# Side-chain changes in an antibody Fv directed at a Cytophagales sorting domain protein

A loop phenylalanine, flanked by methionine and glycine, was the most distinctive residue of the site on the target, a secretion system C-terminal sorting domain-containing protein from Cytophagales. Neighbouring strands completed the surface facing the binder, an antibody Fv. Every structure and outcome below reflects a computed view of the interface, and none was measured in a laboratory.

Target sequence: MNTYQDSVKHLLNIEVGIKTLENVKVTLYNMFGQAVLSTITNISNGKVTLKVATLSHGTYQAHIQTADRLVVKRVVKQ

Starting design: VH: EVQLVESGGGLVQPKGSLKLSCAASGFTFSFYFMNWVRQAPGKGLEWVARILSKSYGSVTYYADSVKDRFTISRDDSQSMLYLQMNNLKTEDTAMYYCVRIPPYYWGQGTSVTVSS VL: DIQMTQSPASLSASVGETVTITCRASGNAKNYVAWFQQKQGKSPQLLVYNANILDDGVPSRFSGSGSGTQYSLKINSLQPEDFGSYYCQHNGKYSLTFGGGTKLEIK

Predicted starting complex, target first:
């Protein structure tokens, strides 16, 4: 699985296969296709880290949009 | 490149049946919610039906105006969306669009005319 | 289902003007609101989703705003290619609902 969580800090880490990239748009969609989180962040050490304290437990679809590609990952908040 | 290509529209008599298809390419079809949305000539957009992605059990939902007459289905192995339309009425006359969510991508539409 | 009441139904404006189209939701739409542009003879295209997120490739003169029951699409510095119809849409848990549309005519 290409995701893991830090429950103490409410962080979700998503491995994206790109080592480093700035200003990447990340959107999480719930099971109804609703965008429940959208932010601009960086890819560092091949991953994106999101603060997810306000999200319900469950499955989400993460869209990581760069200038020239879209990476889609299924993620689970425990 | 994302593409949605609708087909199967045409002229049909009231109480007749028609099956629409939407061929999808350029994305992993099974990850996405699919919808049919229609537009009567000179009118606005009206949602018809939704089918959830495979991971959510491909559950279906319908607008009241088409419930029990229309059936949405998907074939994830062939990346196809379908709309079986039975007991057609003149008010079903519209352009029918295949719509991917999220976020939103619309096909070009296929025209259905229900007329004597 | 949350119903979307869109206004105005039609609008005429000159190139270079700023216009605003509004949608009122029958209940709290929780910012699950999108805006679409439809040019005559074409399928709709996404402009804004989640109330205020501009889709890739959409000119920055478009913007969305709002929360709760009130949502707006603003077009700054209107261009000739902006002529067409505009729709707001709520993405509910089980269904989609659309506003009635706004026909924008360029003088």

Numbering is sequential along each chain and follows no antibody scheme. Binder residues are marked VH or VL. Each design was built from, and compared with, the best so far, called the working design.

## 1. VH S55P and VH Y56R

In CDR-H2, VH Ser55 grazed target Arg74, while VH Tyr56 lay against target Met31 and hydrogen-bonded to the Thr59 backbone. With both changes engineered in, the Fv was predicted to be a far looser partner. No reliable pose emerged. Proline may have distorted the loop, or the added charge may have been unwelcome near target Arg74.

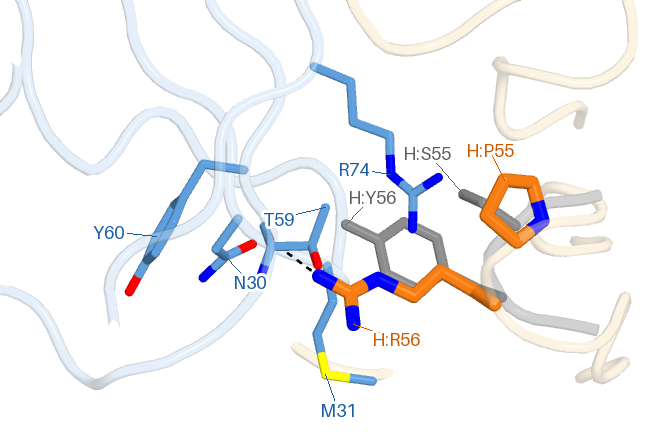
VH Y56R and VH S55P near target Met31, Thr59 and Arg74, with old side chains gray, new ones orange and target residues blue. In every panel, a dashed line is a polar contact in that particular model; some don't hold up in repeat predictions, and the text doesn't count them.

## 2. VH F31E and VH Y56T

VH Phe31 in CDR-H1 made a backbone hydrogen bond to target Gln61, and VH Tyr56 met target Met31 and Thr59. The variant seemed, as modelled, to bind less strongly than the working design. Its placement was uncertain, and the effects of removing the two rings could not be separated.

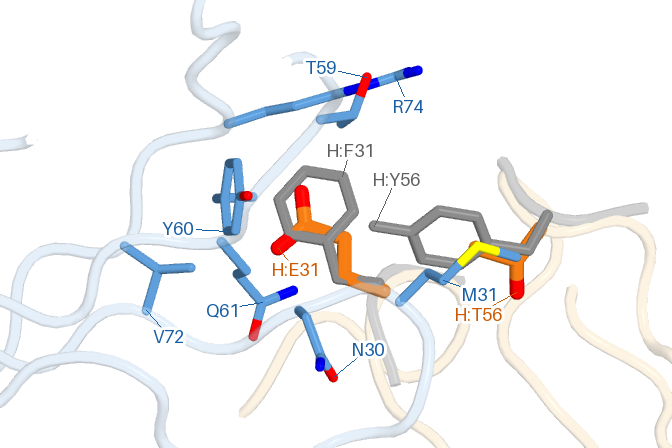
VH Y56T and VH F31E with target Met31, Thr59 and Gln61.

## 3. VH Y56N and VL G92N

VH Tyr56, beside target Met31 and Thr59, was changed along with VL Gly92 in CDR-L3, which brushed target Phe32 and Gln34. The predicted binding outcome was a gain, and both changes were carried forward. VH Asn56 still met target Met31 but lacked the bond to Thr59, and VL Asn92 only skimmed target Gln34. These contacts did not explain the gain.

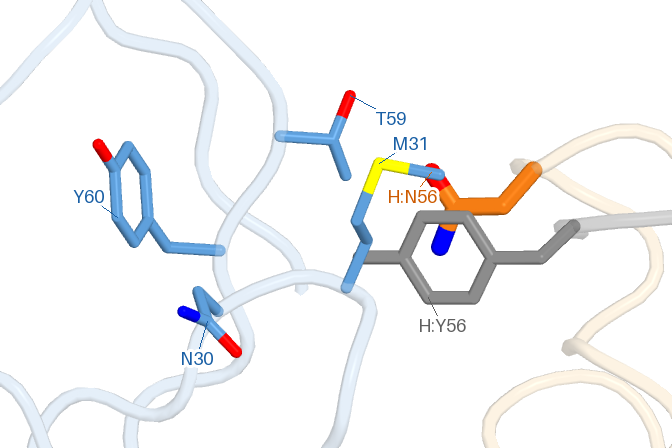
VH Y56N beside target Met31 and Thr59.

## 4. VH F31Y and VL K93P

The VH Phe31 backbone bonded to target Gln61, and VL Lys93 in CDR-L3 rested against target Phe32. These changes were predicted to make the Fv a looser partner. Both contacts survived, and VH Tyr31 also reached target Arg74, so the contacts offered no explanation. Proline may have strained CDR-L3.

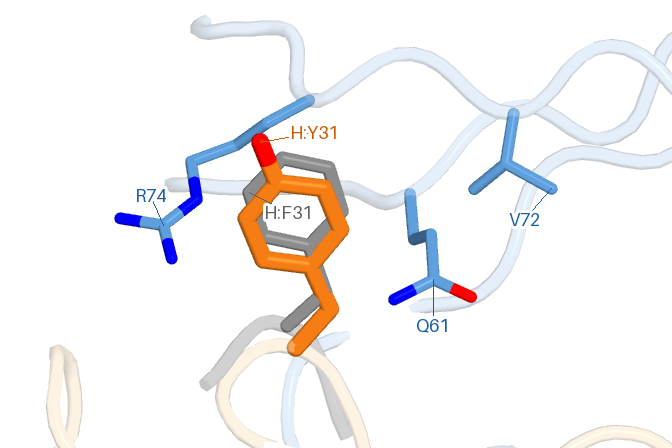
VH F31Y near target Gln61, Val72 and Arg74.

## 5. VH Y32R and VL Y94L

VH Tyr32 in CDR-H1 leaned on target Gln61, and VL Tyr94 in CDR-L3 on target Phe32. The variant appeared in the prediction to bind far less strongly. No dependable complex was obtained. Either ring may have supplied a flat surface that its replacement could not.

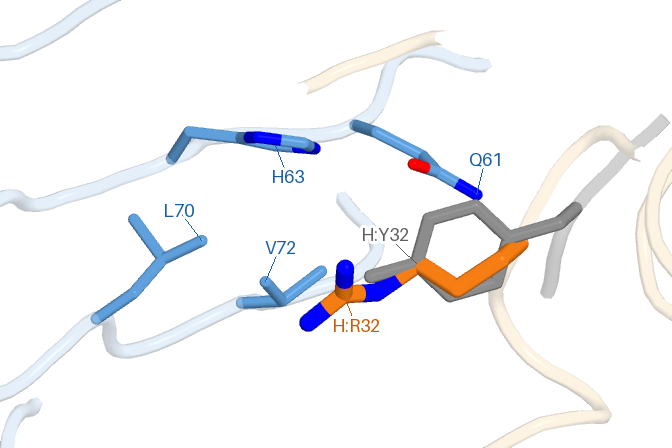
VH Y32R with target Gln61, His63 and Val72.

## 6. VH S55N and VL K93W

VH Ser55 lay just within reach of target Arg74, and VL Lys93 flanked target Phe32. Against the working design, the computed outcome was a large loss. The pose was unresolved, but tryptophan may have been too bulky for the space beside target Phe32.

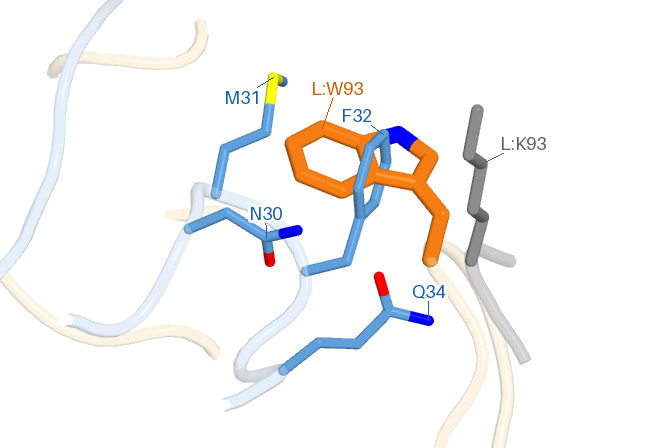
VL K93W laid onto the earlier design's pose, near target Met31, Phe32 and Gln34.

## 7. VH I101T

VH Ile101 in CDR-H3 made only glancing contact with target Gly33. With threonine there, the Fv was expected to be a much looser partner. It could not be placed reliably. So slight a contact hardly explained the result, and the nonpolar isoleucine may instead have supported the loop's shape.

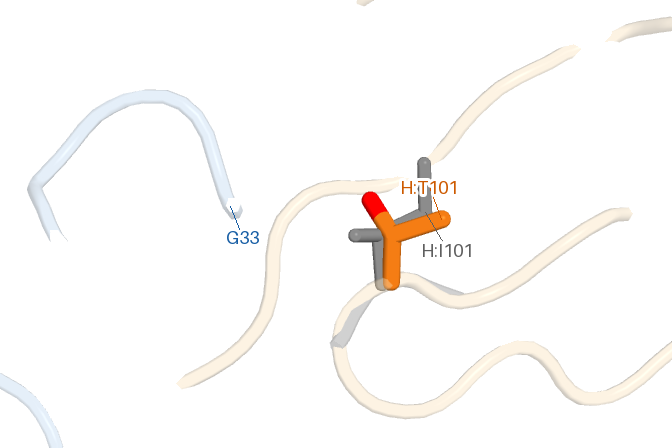
VH I101T next to target Gly33.

## 8. VH Y104P and VL I53V

VH Tyr104 in CDR-H3 had no consistent target contact, and VL Ile53 in CDR-L2 grazed target Lys25 and Ser38. The modelled variant seemed to bind more strongly, and it became the working design. Neither new residue added a contact. However, VH Pro102 now met target Gly33, and VL Asn50 traded contact with target Ala35 for a hydrogen bond to Tyr29. One or both changes may have acted indirectly by settling the loops.

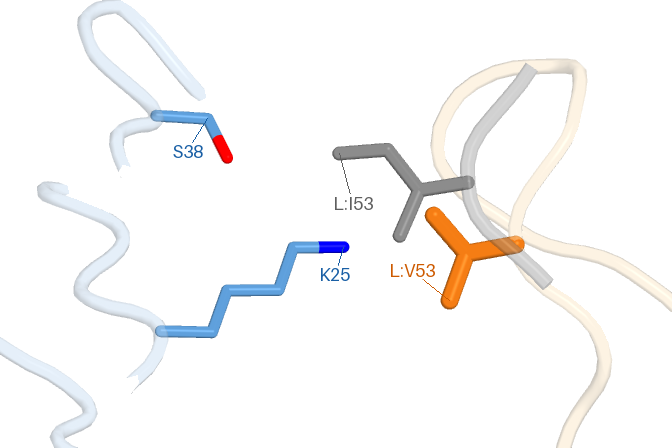
VL I53V near target Lys25 and Ser38.

## 9. VH L52P and VL N50W

VH Leu52 in CDR-H2 sat against target Phe32, and VL Asn50 in CDR-L2 hydrogen-bonded to target Tyr29. The predicted outcome was a large loss of binding. No credible pose remained. Proline could have deformed CDR-H2, and tryptophan was unlikely to reproduce the small amide's bond.

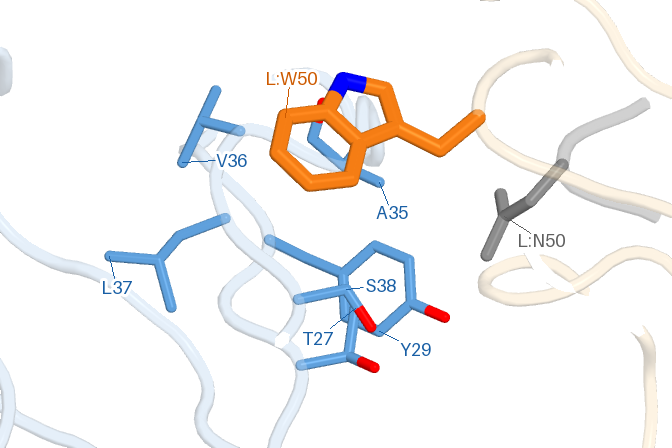
VL N50W among target Tyr29, Ala35 and Val36.

## 10. VL N92L

VL Asn92 touched target Gln34 only lightly. Leucine at this position was predicted to make a far looser partner. The binding geometry was left uncertain. Glycine and asparagine both adopt backbone turns that leucine disfavors, which may be why they suited CDR-L3 better.

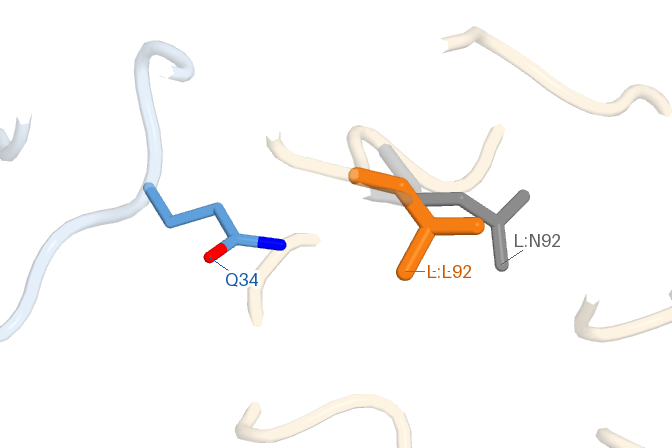
VL N92L laid onto the earlier design's pose, beside target Gln34.

## 11. VL Y32F

VL Tyr32 in CDR-L1 lay against target Gln34. The variant seemed, as computed, to bind about as strongly as the working design, which was retained. Phenylalanine made the same contact, suggesting that the hydroxyl contributed little.

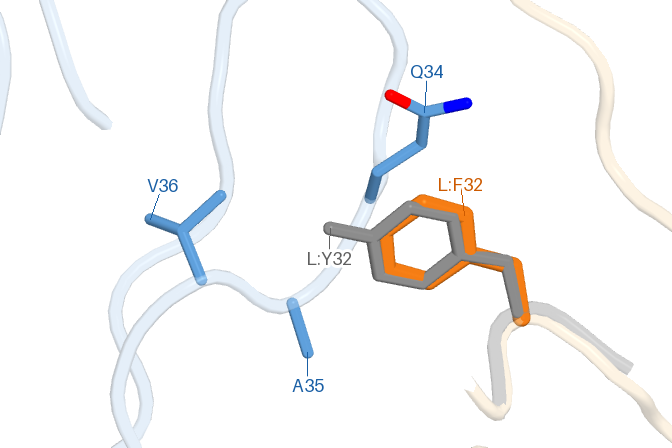
VL Y32F with target Gln34, Ala35 and Val36.

## 12. VL N50M

VL Asn50, the hydrogen-bond partner of target Tyr29, was here changed alone. The modelled binding outcome was a large loss. Methionine lay along target Ala35 to Ser38 and gave up the bond. Contacts shifted elsewhere too: VH Tyr32 moved from target Gln61 to His63, VH Phe33 left target Gly33, and VH Leu52 left target Phe32. The new packing apparently could not replace a polar link that helped position the Fv.

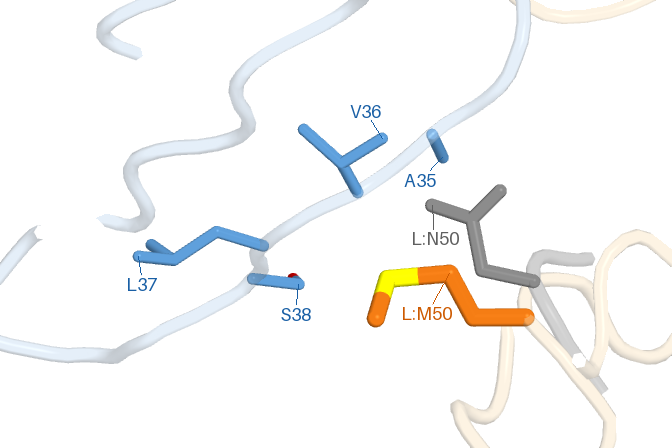
VL N50M along target Ala35 to Ser38, with the old binder laid onto the new pose.

## 13. VH N56L

VH Asn56 rested against target Met31. With leucine engineered in, the Fv was predicted to be a looser partner. That contact persisted and VL Val53 settled against target Lys25, but VH Phe33 lost target Gly33 and VH Leu52 lost target Phe32. Leucine may have nudged VH away from the target loop.

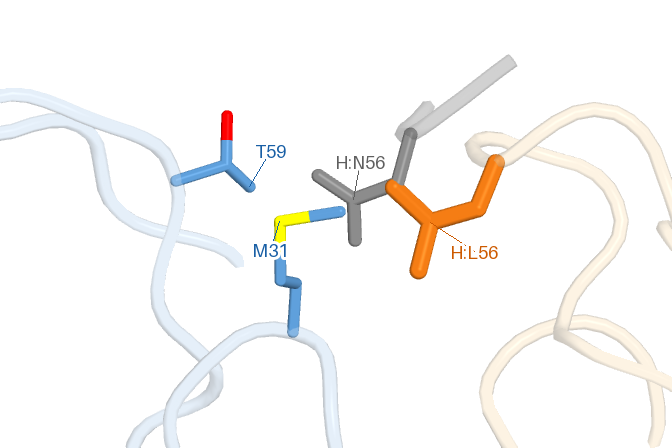
VH N56L near target Met31 and Thr59.

## 14. VH S55L and VL Y32E

VH Ser55 by now sat against target Arg74, and VL Tyr32 against target Gln34. In the prediction, the variant seemed to bind far less strongly. No trustworthy pose was found. Crowding in CDR-H2 and the exchange of a ring for a charge were both plausible causes.

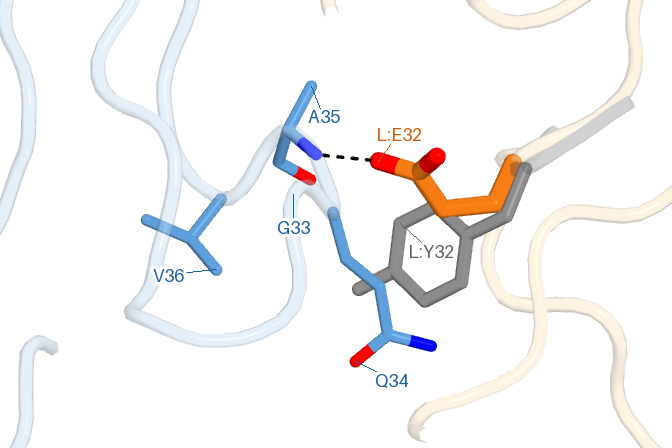
VL Y32E beside target Gly33 to Val36.

## 15. VL K93M and VL Y94L

VL Lys93 and VL Tyr94 both bordered target Phe32. Relative to the working design, the computed outcome was a large loss. The complex was poorly defined. Both designs containing VL Y94L fared badly, hinting that the ring mattered, although that change was never made alone.

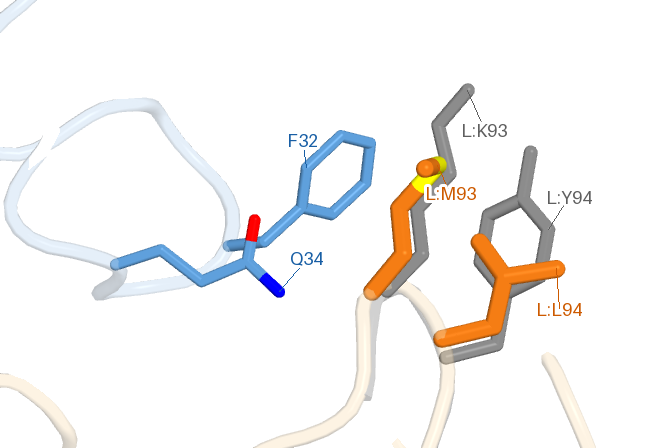
VL K93M and VL Y94L with target Phe32 and Gln34.

## 16. VH F33L

VH Phe33 in CDR-H1 contacted target Phe32 and Gly33. Leucine was predicted to make the Fv a tighter partner, and the change was kept. VH Leu33 retained target Phe32, while VH Ile101 took over the contact with target Gly33. The smaller nonpolar side chain may have let the target loop sit closer to CDR-H3.

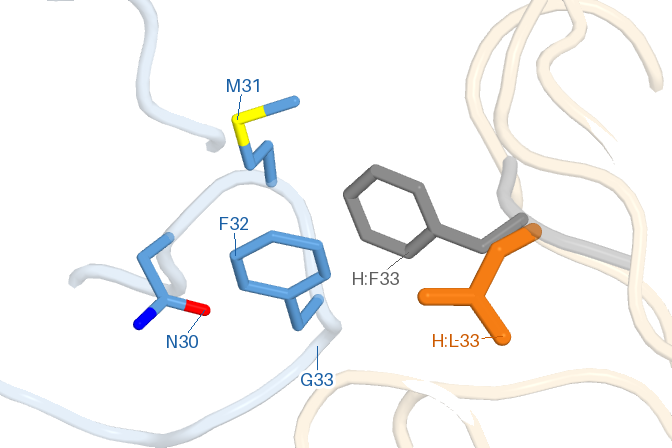
VH F33L near target Met31, Phe32 and Gly33.

## 17. VH P102S and VL Y32F

VH Pro102 in CDR-H3 met target Tyr29 and Gly33, and VL Tyr32 met target Gln34. The modelled variant seemed to bind less strongly. The new residues kept those contacts, but VH Ile101 lost target Gly33 and VL Asn50 lost its bond to target Tyr29. Because VL Y32F alone had been neutral, serine was the likelier cause, perhaps by making CDR-H3 more flexible.

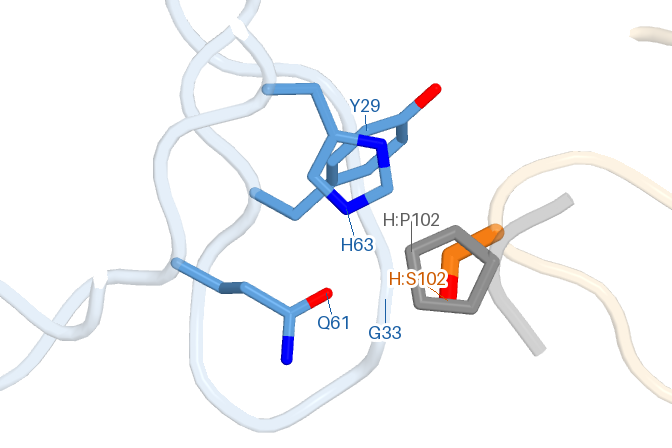
VH P102S with target Tyr29 and Gly33.

## 18. VH Y32F and VL K93S

VH Tyr32 contacted target Gln61, and VL Lys93 contacted target Phe32. The predicted binding outcome was a wash, and neither change was kept. VH Phe32 reached target His63 and Val72 as well as Gln61, and VL Ser93 still met target Phe32. The tyrosine hydroxyl and lysine charge appeared dispensable, unless their effects cancelled.

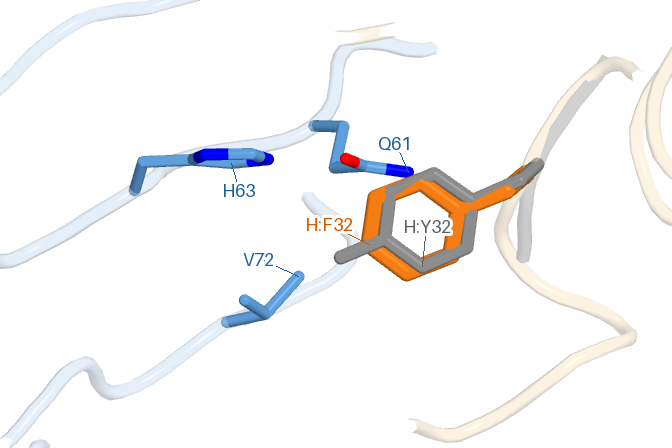
VH Y32F beside target Gln61, His63 and Val72.

## The final design and what the target favored

Design 16 was the best overall, carrying VH F33L, Y56N and Y104P with VL I53V and G92N. Its interface was modelled with confidence, and its predicted binding was far better than that of the starting design.

Final design: VH: EVQLVESGGGLVQPKGSLKLSCAASGFTFSFYLMNWVRQAPGKGLEWVARILSKSNGSVTYYADSVKDRFTISRDDSQSMLYLQMNNLKTEDTAMYYCVRIPPPYWGQGTSVTVSS VL: DIQMTQSPASLSASVGETVTITCRASGNAKNYVAWFQQKQGKSPQLLVYNANVLDDGVPSRFSGSGSGTQYSLKINSLQPEDFGSYYCQHNNKYSLTFGGGTKLEIK

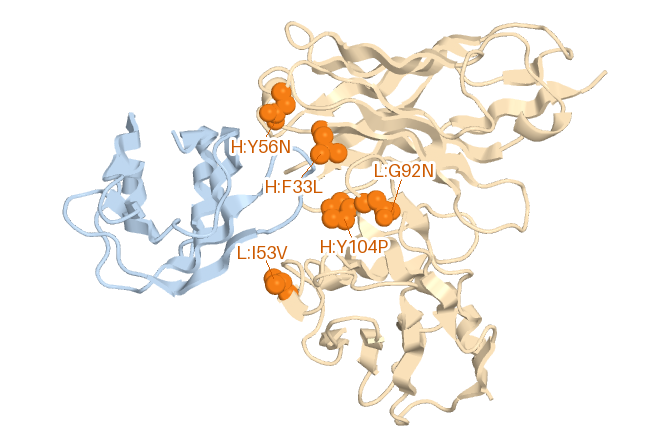
The whole final complex, with the target pale blue, the binder pale orange and side chains that differ from the start as orange spheres.

The predictions favored a close fit around the target loop from Met31 to Gln34. VH Leu33, VH Leu52, VL Lys93 and VL Tyr94 surrounded target Phe32, with leucine preferred to phenylalanine at VH position 33. VL Asn91, never varied, hydrogen-bonded to the loop's backbone. Target Gly33 was best served by nonpolar VH Ile101 and, probably, rigid VH Pro102.

Around this core, the predictions favored asparagine at VL position 50 for its bond to target Tyr29, at VH position 56 beside target Met31, and at VL position 92. Either tyrosine or phenylalanine appeared acceptable at position 32 of both VH and VL, facing target Gln61 and Gln34 respectively. The VH Phe31 backbone also held target Gln61, and small VH Ser55 met target Arg74.

The predictions argued against aliphatic replacements for those three asparagines and against threonine at VH position 101. Less certainly, because the changes came in pairs, they disfavored replacing VH Leu52, VH Ser55 or VL Tyr94, placing a charge at either chain's position 32, and putting proline or tryptophan at VL position 93.